Designing a minibinder for a polar, loop-rich site on a DUF1554 protein

A surface made largely of threonine, asparagine and serine poses an awkward chemical problem. Water already satisfies these groups, so a binder has to replace the hydrogen bonds it displaces while finding what little nonpolar surface there is to cover. The site here, mostly loops with a few valines, a leucine and scattered charges, belongs to a DUF1554 domain-containing protein from Spirochaetia. All the structures and outcomes below were computed, and none was measured in an experiment.

Target sequence: MFVTSSNATLTGGISALDSQCSSDSNKPSGGGTYKAMVADGTNRIACTTANCSGGTGEHTDWVLKPSKTYQRSDGTTIGTTTANGVFSFPLTAAISTTVVGTNSTVTGLNNDWTSSANDCSNFSSAGANTSNGLHDSTSNNLLTVGSSGCGNTMKIICVEQ

Starting minibinder, 86 residues: MIIMTLEEVEEIIRELLEELKEELGFSEEELEKYFEEFIEEAIKEMEEDGNLKPDGTVYFLLGDDTPENRKLLRERYKRVLREWVQ

Backbone model:
């Protein structure tokens, strides 16, 4: 997993965010396809109930696999997903600890992996808001600390497929 | 959004390094080195992201300017600095 160097394009749908993940300068060399860890409540869904209590059947095009260990580019273990294909908190380590005092990451998620109503209007409008999280957090602040305007600068969490 | 001057950010970073010096036992000379190195990198990142304006204004995109979010901002910096000095 990594956090993009470039600012997210929040008006081109999930496909634009996935393309940014695959082209970002922070992408590990020799890595596979990467997808954005975001939800729009229709095309990409992590959970329909808190922490996917109904299992992986709640997923739509979800980017985390069940019972899988994820690492930073340097090999540091971030955490292992539950059998439901989401992290439990706290993580073993944050996704990134690069100096990011002014930055957050776009998620479109609530702090329980369910879809937020705030997702840039399905990632189509800079005039809307999105839920945003802190990629250097080991708590569920990773997923949301509130919302931000979709015209603001945010980064993307990217997950190897 | 939280708005500060770069001088206010520098004051927060120095305060946090003093706290970490008490917790971890590094010297005043090491504190000044960590401060200079960290601030240099932080300014580069803020400029690249467009979050540092020419007049020294810094924009934090961490949600609304509330006591809770200012606390999160400070906690974020302390966590990053703790790794920086180790």
């Amino acid at each position: 997993m990594f956090v993009t160097s470039s600012n997210a394009t929040l008006t081109g749908g999930i496909s634009a965010l996935d393309s940014q993940c695959s082209s970002d300068s922070n992408k590990p060399s020799g890595g596979g396809t990467y997808k954005a860890m975001v939800a729009d409540g229709t095309n990409r869904i992590a959970c329909t109930t808190a922490n996917c209590s109904g299992g992986t059947g709640e997923h739509t095009d979800w980017v985390l696999k069940p019972s899988k260990t994820y690492q930073r580019s340097d090999g540091t273990t971030i955490g292992t997903t539950t059998a439901n294909g989401v992290f439990s908190f706290p993580l073993t380590a944050a996704i990134s600890t690069t100096v990011v005092g002014t930055n957050s990451t776009v998620t479109g998620l609530n702090n329980d992996w369910t879809s937020s109503a705030n997702d840039c209007s399905n990632f189509s409008s800079a005039g809307a808001n999105t839920s945003n999280g802190l990629h250097d957090s080991t708590s569920n602040n990773l997923l949301t600390v509130g919302s931000s305007g979709c015209g603001n600068t945010m980064k993307i969490i990217c997950v190897e497929q | 959004m939280i708005i500060m001057t770069l001088e206010e950010v520098e004051e927060i970073i120095r305060e946090l390094l003093e706290e970490l010096k008490e917790e971890l036992g590094f010297s005043e000379e090491e504190l000044e080195k960590y401060f200079e190195e960290f601030i240099e990198e932080a300014i580069k990142e803020m400029e690249e992201d467009g979050n540092l304006k020419p007049d020294g204004t810094v924009y934090f995109l961490l949600g609304d300017d509330t006591p809770e979010n200012r606390k999160l901002l400070r906690e974020r910096y302390k966590r990053v600095l703790r790794e920086w000095v180790q």

The binder's second and third helices, and the strand and loops between them, faced the target. A script made each mutant from the parent sequence, meaning the best design up to that point. Every replacement was in the binder.

The first mutant combined Leu24→Arg, in the first helix and clear of the target, with Leu62→Met, at a loop position resting on target Leu134. The modelled interface improved, and this became the parent sequence. Met62 still lay against Leu134, Arg24 made no lasting contact, and some packing on target Gly101 and Val145 disappeared. The contacts offered no clear reason for the gain.

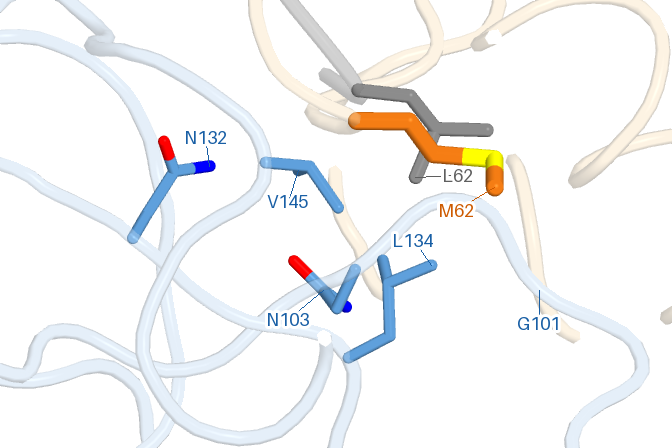
Leu62→Met near target Asn132, Leu134 and Val145, with the old side chain in gray, the new one in orange and target residues in blue. The close-ups each come from a single predicted structure, whose polar contacts are dashed; only those that persist from model to model count as bonds in the text.

Next came Leu61→Phe and Met62→Ile. Leu61 had packed against target Asn152 and Thr153 while its backbone hydrogen-bonded to Thr102, Ser104 and Asn132. The mutant scored about level with the parent sequence, which was retained. Phe61 covered the same residues, and Ile62 stayed on Leu134 and took over the backbone bond to Asn132. This loop apparently tolerated an exchange of hydrophobic shapes.

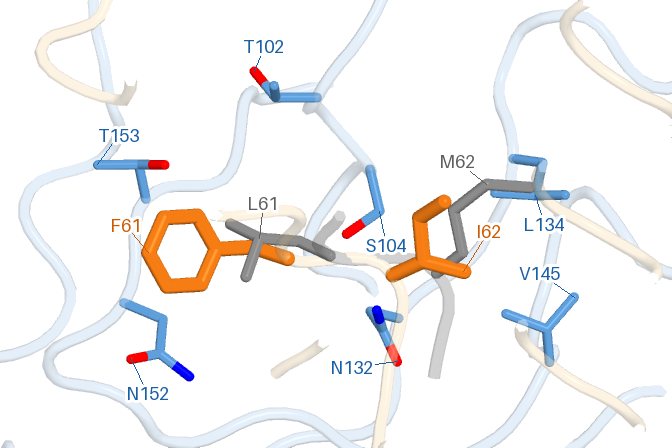
Leu61→Phe and Met62→Ile beside target Leu134, Asn152 and Thr153.

Asn69→Gln and Arg76→Val both changed the third helix. Asn69 had hydrogen-bonded to the backbone of target Val145, while Arg76 touched Val99, bonded to the backbone of Asn103 and formed a salt bridge with Asp136. Predicted affinity fell sharply, and the binder could no longer be placed reliably. Valine has neither arginine's reach nor its charge, a plausible cause, though Gln69 may have contributed.

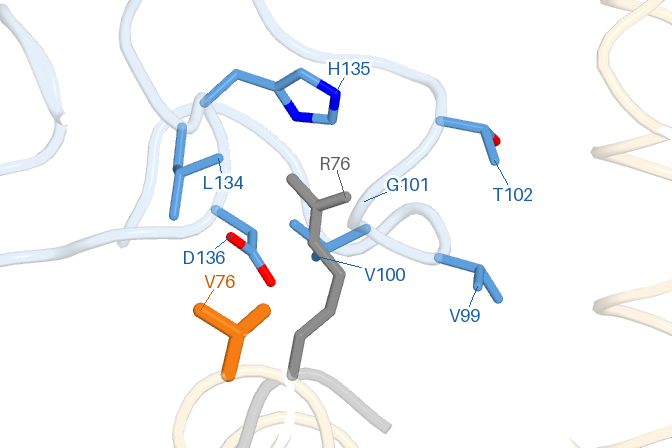
Arg76→Val among target Val99, Gly101 and Asp136.

Another mutant paired Ala42→Phe with Leu61→Asp. Ala42, in the second helix, had only grazed target Val100, and Leu61 lay on Asn152 and Thr153. The result was a large predicted gain, and both replacements entered the parent sequence. Asp61 gave up that packing and the backbone bond to Thr102, but its side chain hydrogen-bonded to target Asn132 and Ser148. Phe42 had no consistent contact in this model. A carboxylate probably suited these amide and hydroxyl donors better than leucine did, although the two replacements were not tested separately.

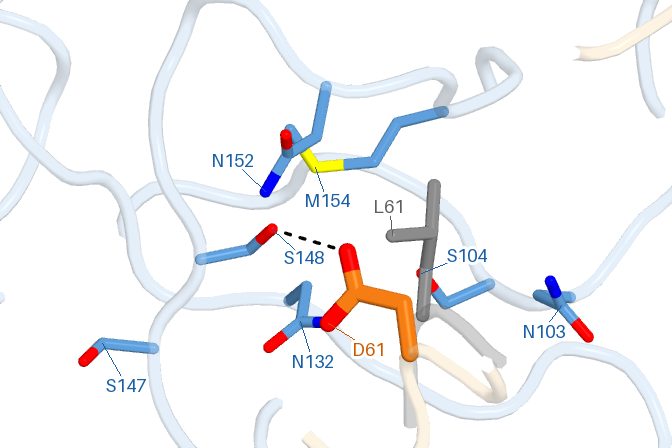
Leu61→Asp beside target Ser104, Asn132 and Ser148.

Asp61→Asn then altered that hydrogen-bonding residue, together with Leu72→Lys, where the leucine sat at the fringe of target Leu134, Asn141 and Val145. This mutant scored below the parent sequence. Asn61 kept the side-chain bonds to Asn132 and Ser148 but lost the backbone bonds to Ser104 and Asn132, and Lys72 only brushed Asn141. A neutral amide may be a weaker acceptor here, or lysine a poor neighbor for the nonpolar patch.

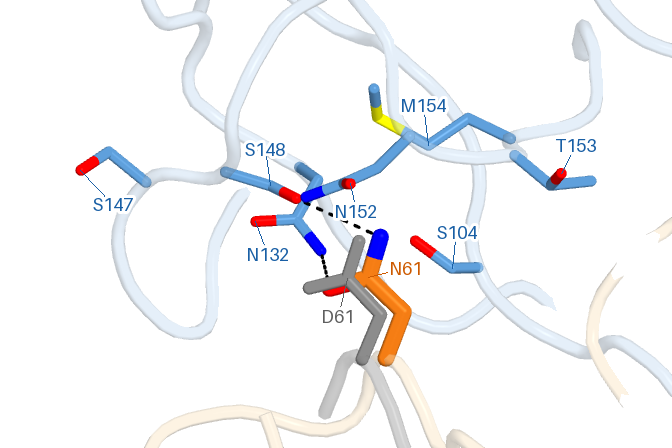
Asp61→Asn near target Ser104, Asn132 and Ser148.

Tyr77→Leu and Arg79→Gln returned to the third helix, where Tyr77 lightly touched target Val99 and Arg79 formed a salt bridge with Asp136. The pair was predicted to destabilize the complex severely. No dependable binding arrangement emerged. Glutamine cannot balance the aspartate's charge, which made it a likely culprit, though the lost aromatic ring could also have mattered.

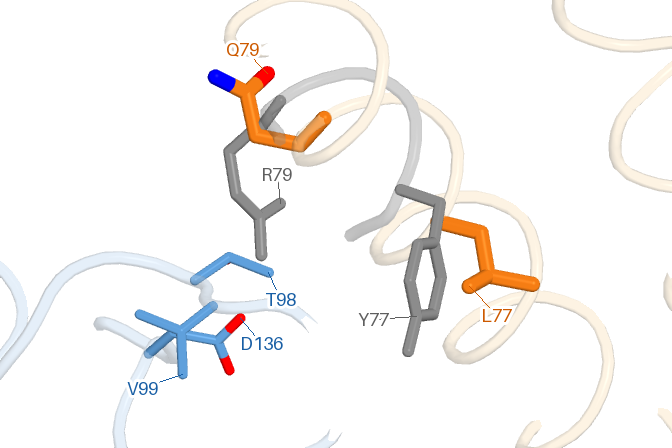
Tyr77→Leu and Arg79→Gln with target Thr98, Val99 and Asp136.

In the mutant carrying Asp61→Ser and Leu72→Tyr, the residues exchanged were again the partner of target Asn132 and Ser148 and the leucine bordering Leu134. The modelled interface deteriorated badly. Ser61 preserved the backbone bonds but made neither side-chain bond, and Tyr72 packed on Leu134. Serine was probably too short to span the donors that aspartate had reached, and the tyrosine's packing did not rescue the design.

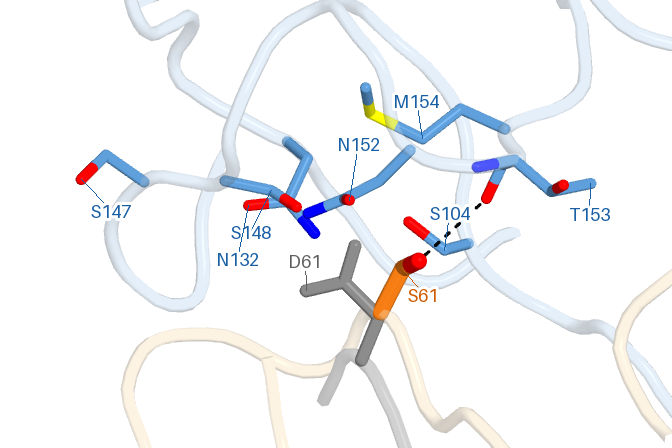
Asp61→Ser facing target Ser104, Asn132 and Ser148.

Phe60→Arg and Glu83→Tyr changed two residues with only glancing contacts, to target Asn103 and Thr97 respectively. A large predicted loss followed. Arg60 hydrogen-bonded to Asn103 and the backbone of Thr102, Tyr83 found no stable partner, and Asp61 lost its side-chain bond to Asn132. The new bonds may have come at the cost of disturbing the neighboring loop.

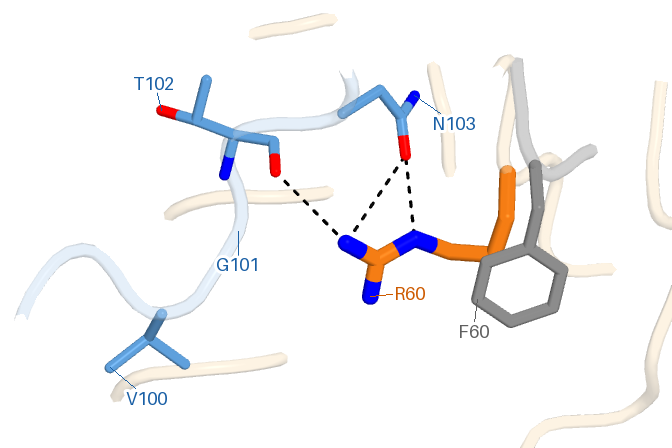
Phe60→Arg next to target Thr102 and Asn103.

Phe38→Tyr added a hydroxyl to a ring that packed on target Val100, and Arg79→Phe replaced a partner of Asp136. The mutant scored far below the parent sequence, with its position on the target left uncertain. Both changes looked chemically mismatched, bringing a polar group toward a valine and a nonpolar ring toward a carboxylate, so either could have been responsible.

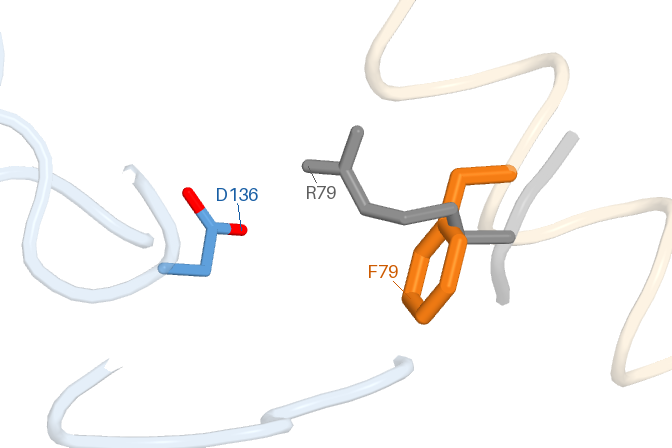
Arg79→Phe beside target Asp136.

Glu45→Asp shortened a second-helix side chain lying on target Val100, while Arg76→Asn changed the arginine that reached Val99, Asn103 and Asp136. Predicted affinity dropped steeply. The model again failed to settle on a trustworthy complex. Asparagine can hydrogen-bond, but polarity alone seemed an inadequate substitute for a long cation, and Asp45 also offered less carbon for packing.

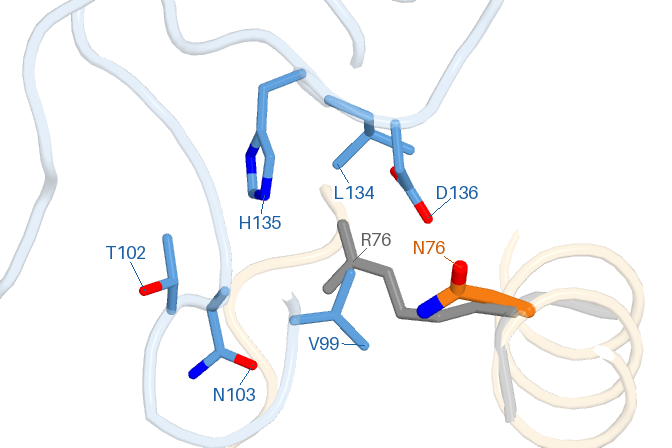
Arg76→Asn near target Val99, Asn103 and Asp136, with the mutant superimposed on the earlier design's pose.

Phe60→Tyr, at the edge of target Asn103, was tried with Arg79→Pro, at the salt bridge to Asp136. Together they were predicted to destabilize the complex greatly. Neither new residue kept a contact with the target. Besides removing the charge, proline lacks the backbone NH that a helix needs, so it may also have distorted the third helix.

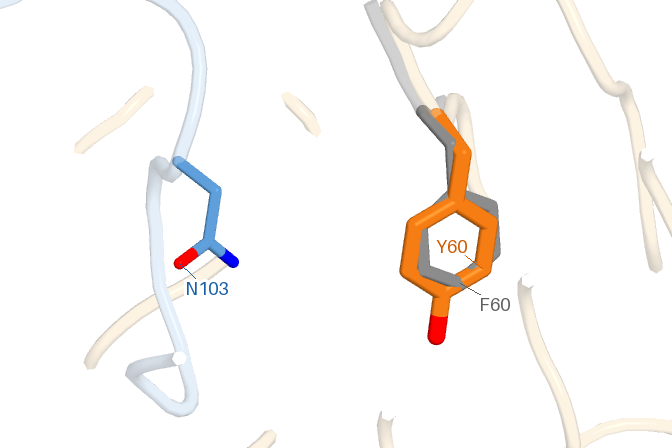
Phe60→Tyr beside target Asn103.

Glu10→Lys, in the first helix, and Lys53→Asp, in a loop, reversed two charges that had no regular contact with the target. The mutant scored above the parent sequence and took its place. Both new residues stayed off the interface, but elsewhere binder Glu41 settled on target Val100 and binder Asp49 gained a hydrogen bond to Thr102, while Asp61 and Arg76 shed some contacts. Any effect was presumably indirect, and the contacts did not explain it.

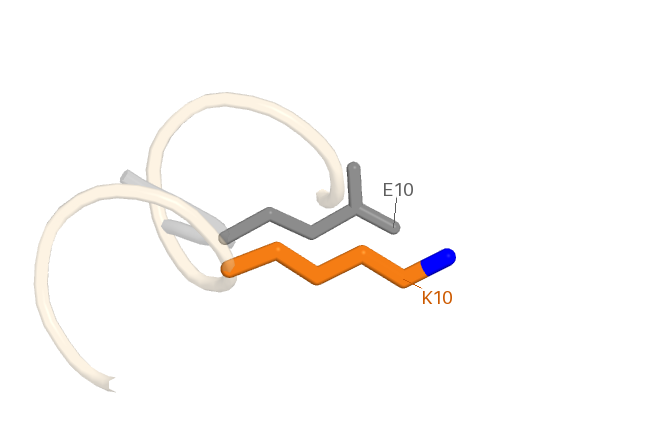
Glu10→Lys, with no target residue close enough to be drawn.

Arg79→Thr and Val80→Ile changed adjacent residues, the first paired with target Asp136 and the second packed on Thr98 and Val100. The modelled interface deteriorated markedly. Ile80 kept the valine's contacts, but Thr79 reached nothing, and binder Glu83 lost its hold on Thr98. With the packing at position 80 preserved, the missing salt bridge was the likelier cause.

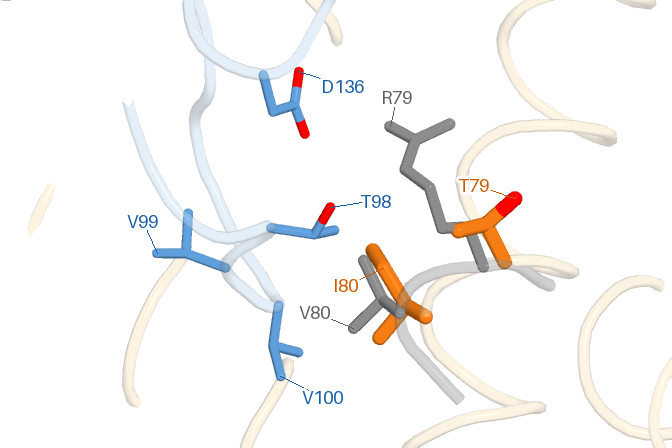
Arg79→Thr and Val80→Ile opposite target Thr98, Val100 and Asp136.

Phe38→Tyr and Leu72→Lys were then combined, in a parent sequence where Phe38 rested on target Val100 and Leu72 on Leu134. The predicted loss was large. Tyr38 left Val100, as did binder Glu41 and Phe42, and Lys72 made only a faint contact with Asn141. Adding polarity at both positions probably weakened the packing on two of the site's few hydrophobic side chains.

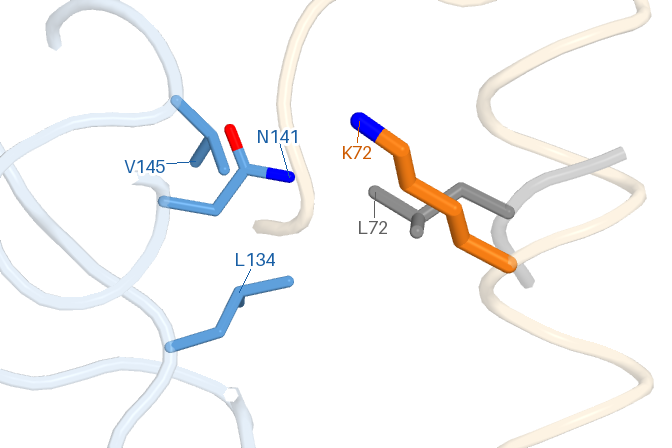
Leu72→Lys near target Leu134, Asn141 and Val145.

Met46→Ser and Val80→Gln replaced a methionine lying on target Gly101 and the valine on Thr98 and Val100. Predicted affinity fell a long way. Ser46 scarcely reached Thr102, Gln80 traded its packing for a hydrogen bond to the backbone of Thr98, and binder Asp49 lost its bond to Thr102. This target loop seemed to need nonpolar cover on both sides more than another polar partner.

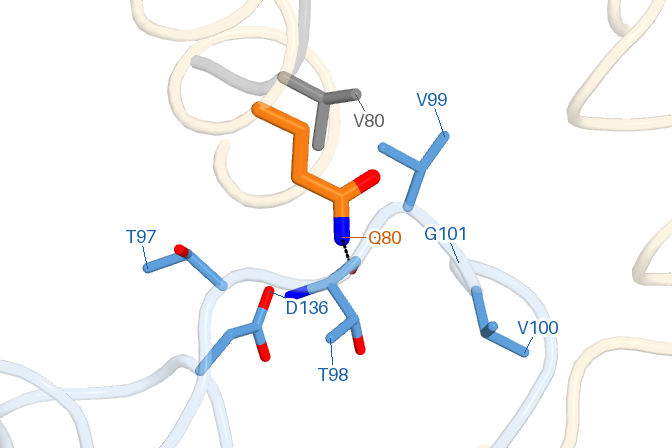
Val80→Gln alongside target Thr98, Val99 and Val100.

Glu45→Arg came with Arg76→His. Glu45 had packed on target Val100 and bonded to the backbone of Gly101, while Arg76 bonded to the backbones of Val99 and Gly101, lay against Asn103 and paired with Asp136. This mutant scored far below its parent. Arg45 only skimmed Gly101, and His76 kept Val99 and Asn103 but lost Gly101 and the salt bridge. Shorter and mostly neutral, histidine apparently did just part of arginine's job, though the charge reversal at 45 may have shared the blame.

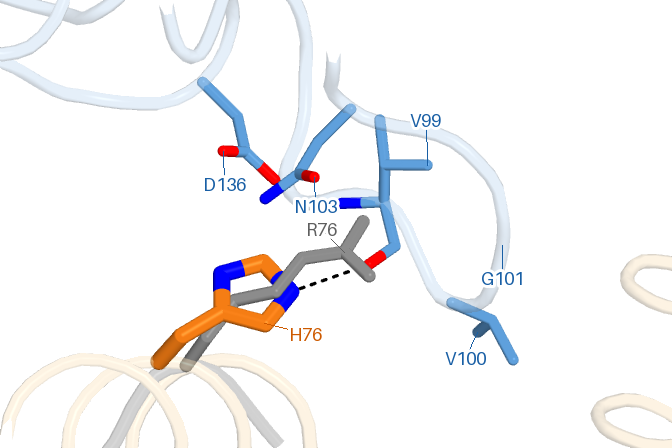
Arg76→His among target Val99, Gly101, Asn103 and Asp136.

Asp61→Tyr and Arg79→His replaced the partner of target Asn132 and Ser148 and an arginine paired with Asp136. The modelled interface deteriorated substantially. Tyr61 packed on Asn152 and Thr153, much as leucine once had, without the side-chain hydrogen bonds, and His79 merely grazed Thr98. Losing polar anchors in two separate places probably outweighed the added packing.

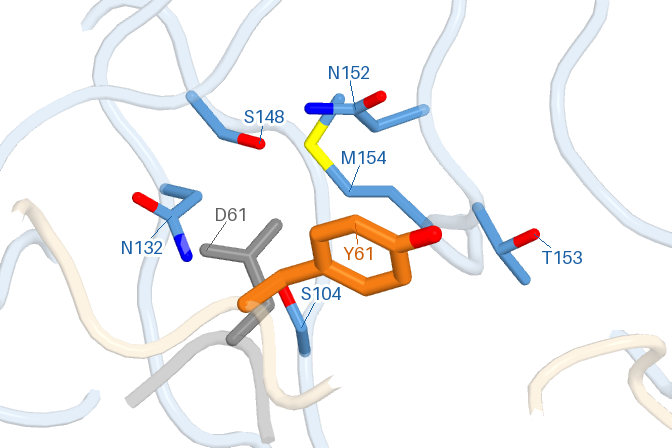
Asp61→Tyr near target Asn132, Ser148, Asn152 and Thr153.

The best design was therefore the mutant that introduced Glu10→Lys and Lys53→Asp, which also inherited Leu24→Arg, Ala42→Phe, Leu61→Asp and Leu62→Met. It scored far above the starting design, with a confidently predicted interface in which Phe42 now packed on target Val100.

Final sequence: MIIMTLEEVKEIIRELLEELKEERGFSEEELEKYFEEFIEEFIKEMEEDGNLDPDGTVYFDMGDDTPENRKLLRERYKRVLREWVQ

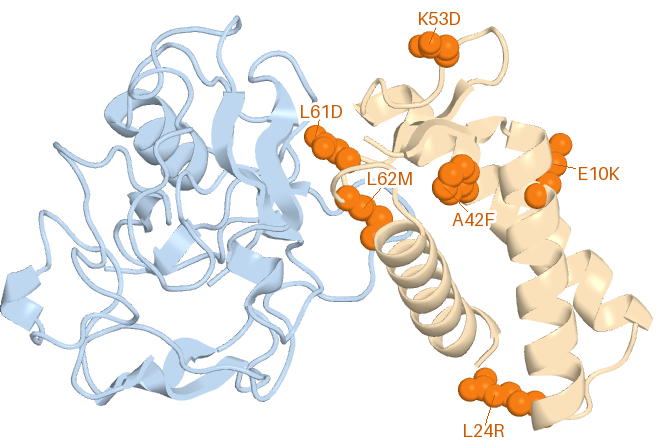
The whole final complex, with the target in pale blue, the binder in pale orange and side chains that differ from the start as orange spheres.

Since replacements always came in pairs, the lessons for single positions remained inferences. The predictions favored long, positive side chains at binder positions 76 and 79, facing target Asp136, with Arg76 also bonding to the loop backbone. Every mutant that gave up either arginine suffered a large predicted loss. At position 61 they favored aspartate, a compact acceptor for target Asn132 and Ser148.

Around those anchors, the models favored nonpolar cover for the target loop from Thr98 to Gly101, supplied by binder Phe38, Phe42, Met46, Val80 and Trp84, and for target Leu134, supplied by Met62 and Leu72. Binder Glu45, Asp49 and Asn51 added hydrogen bonds along Gly101 and Thr102, and Asp49 paired with target Lys155. The changes to avoid, on these predictions, were shortening or neutralizing the arginines, putting proline in the third helix, and making the packing residues polar, even in return for a new hydrogen bond.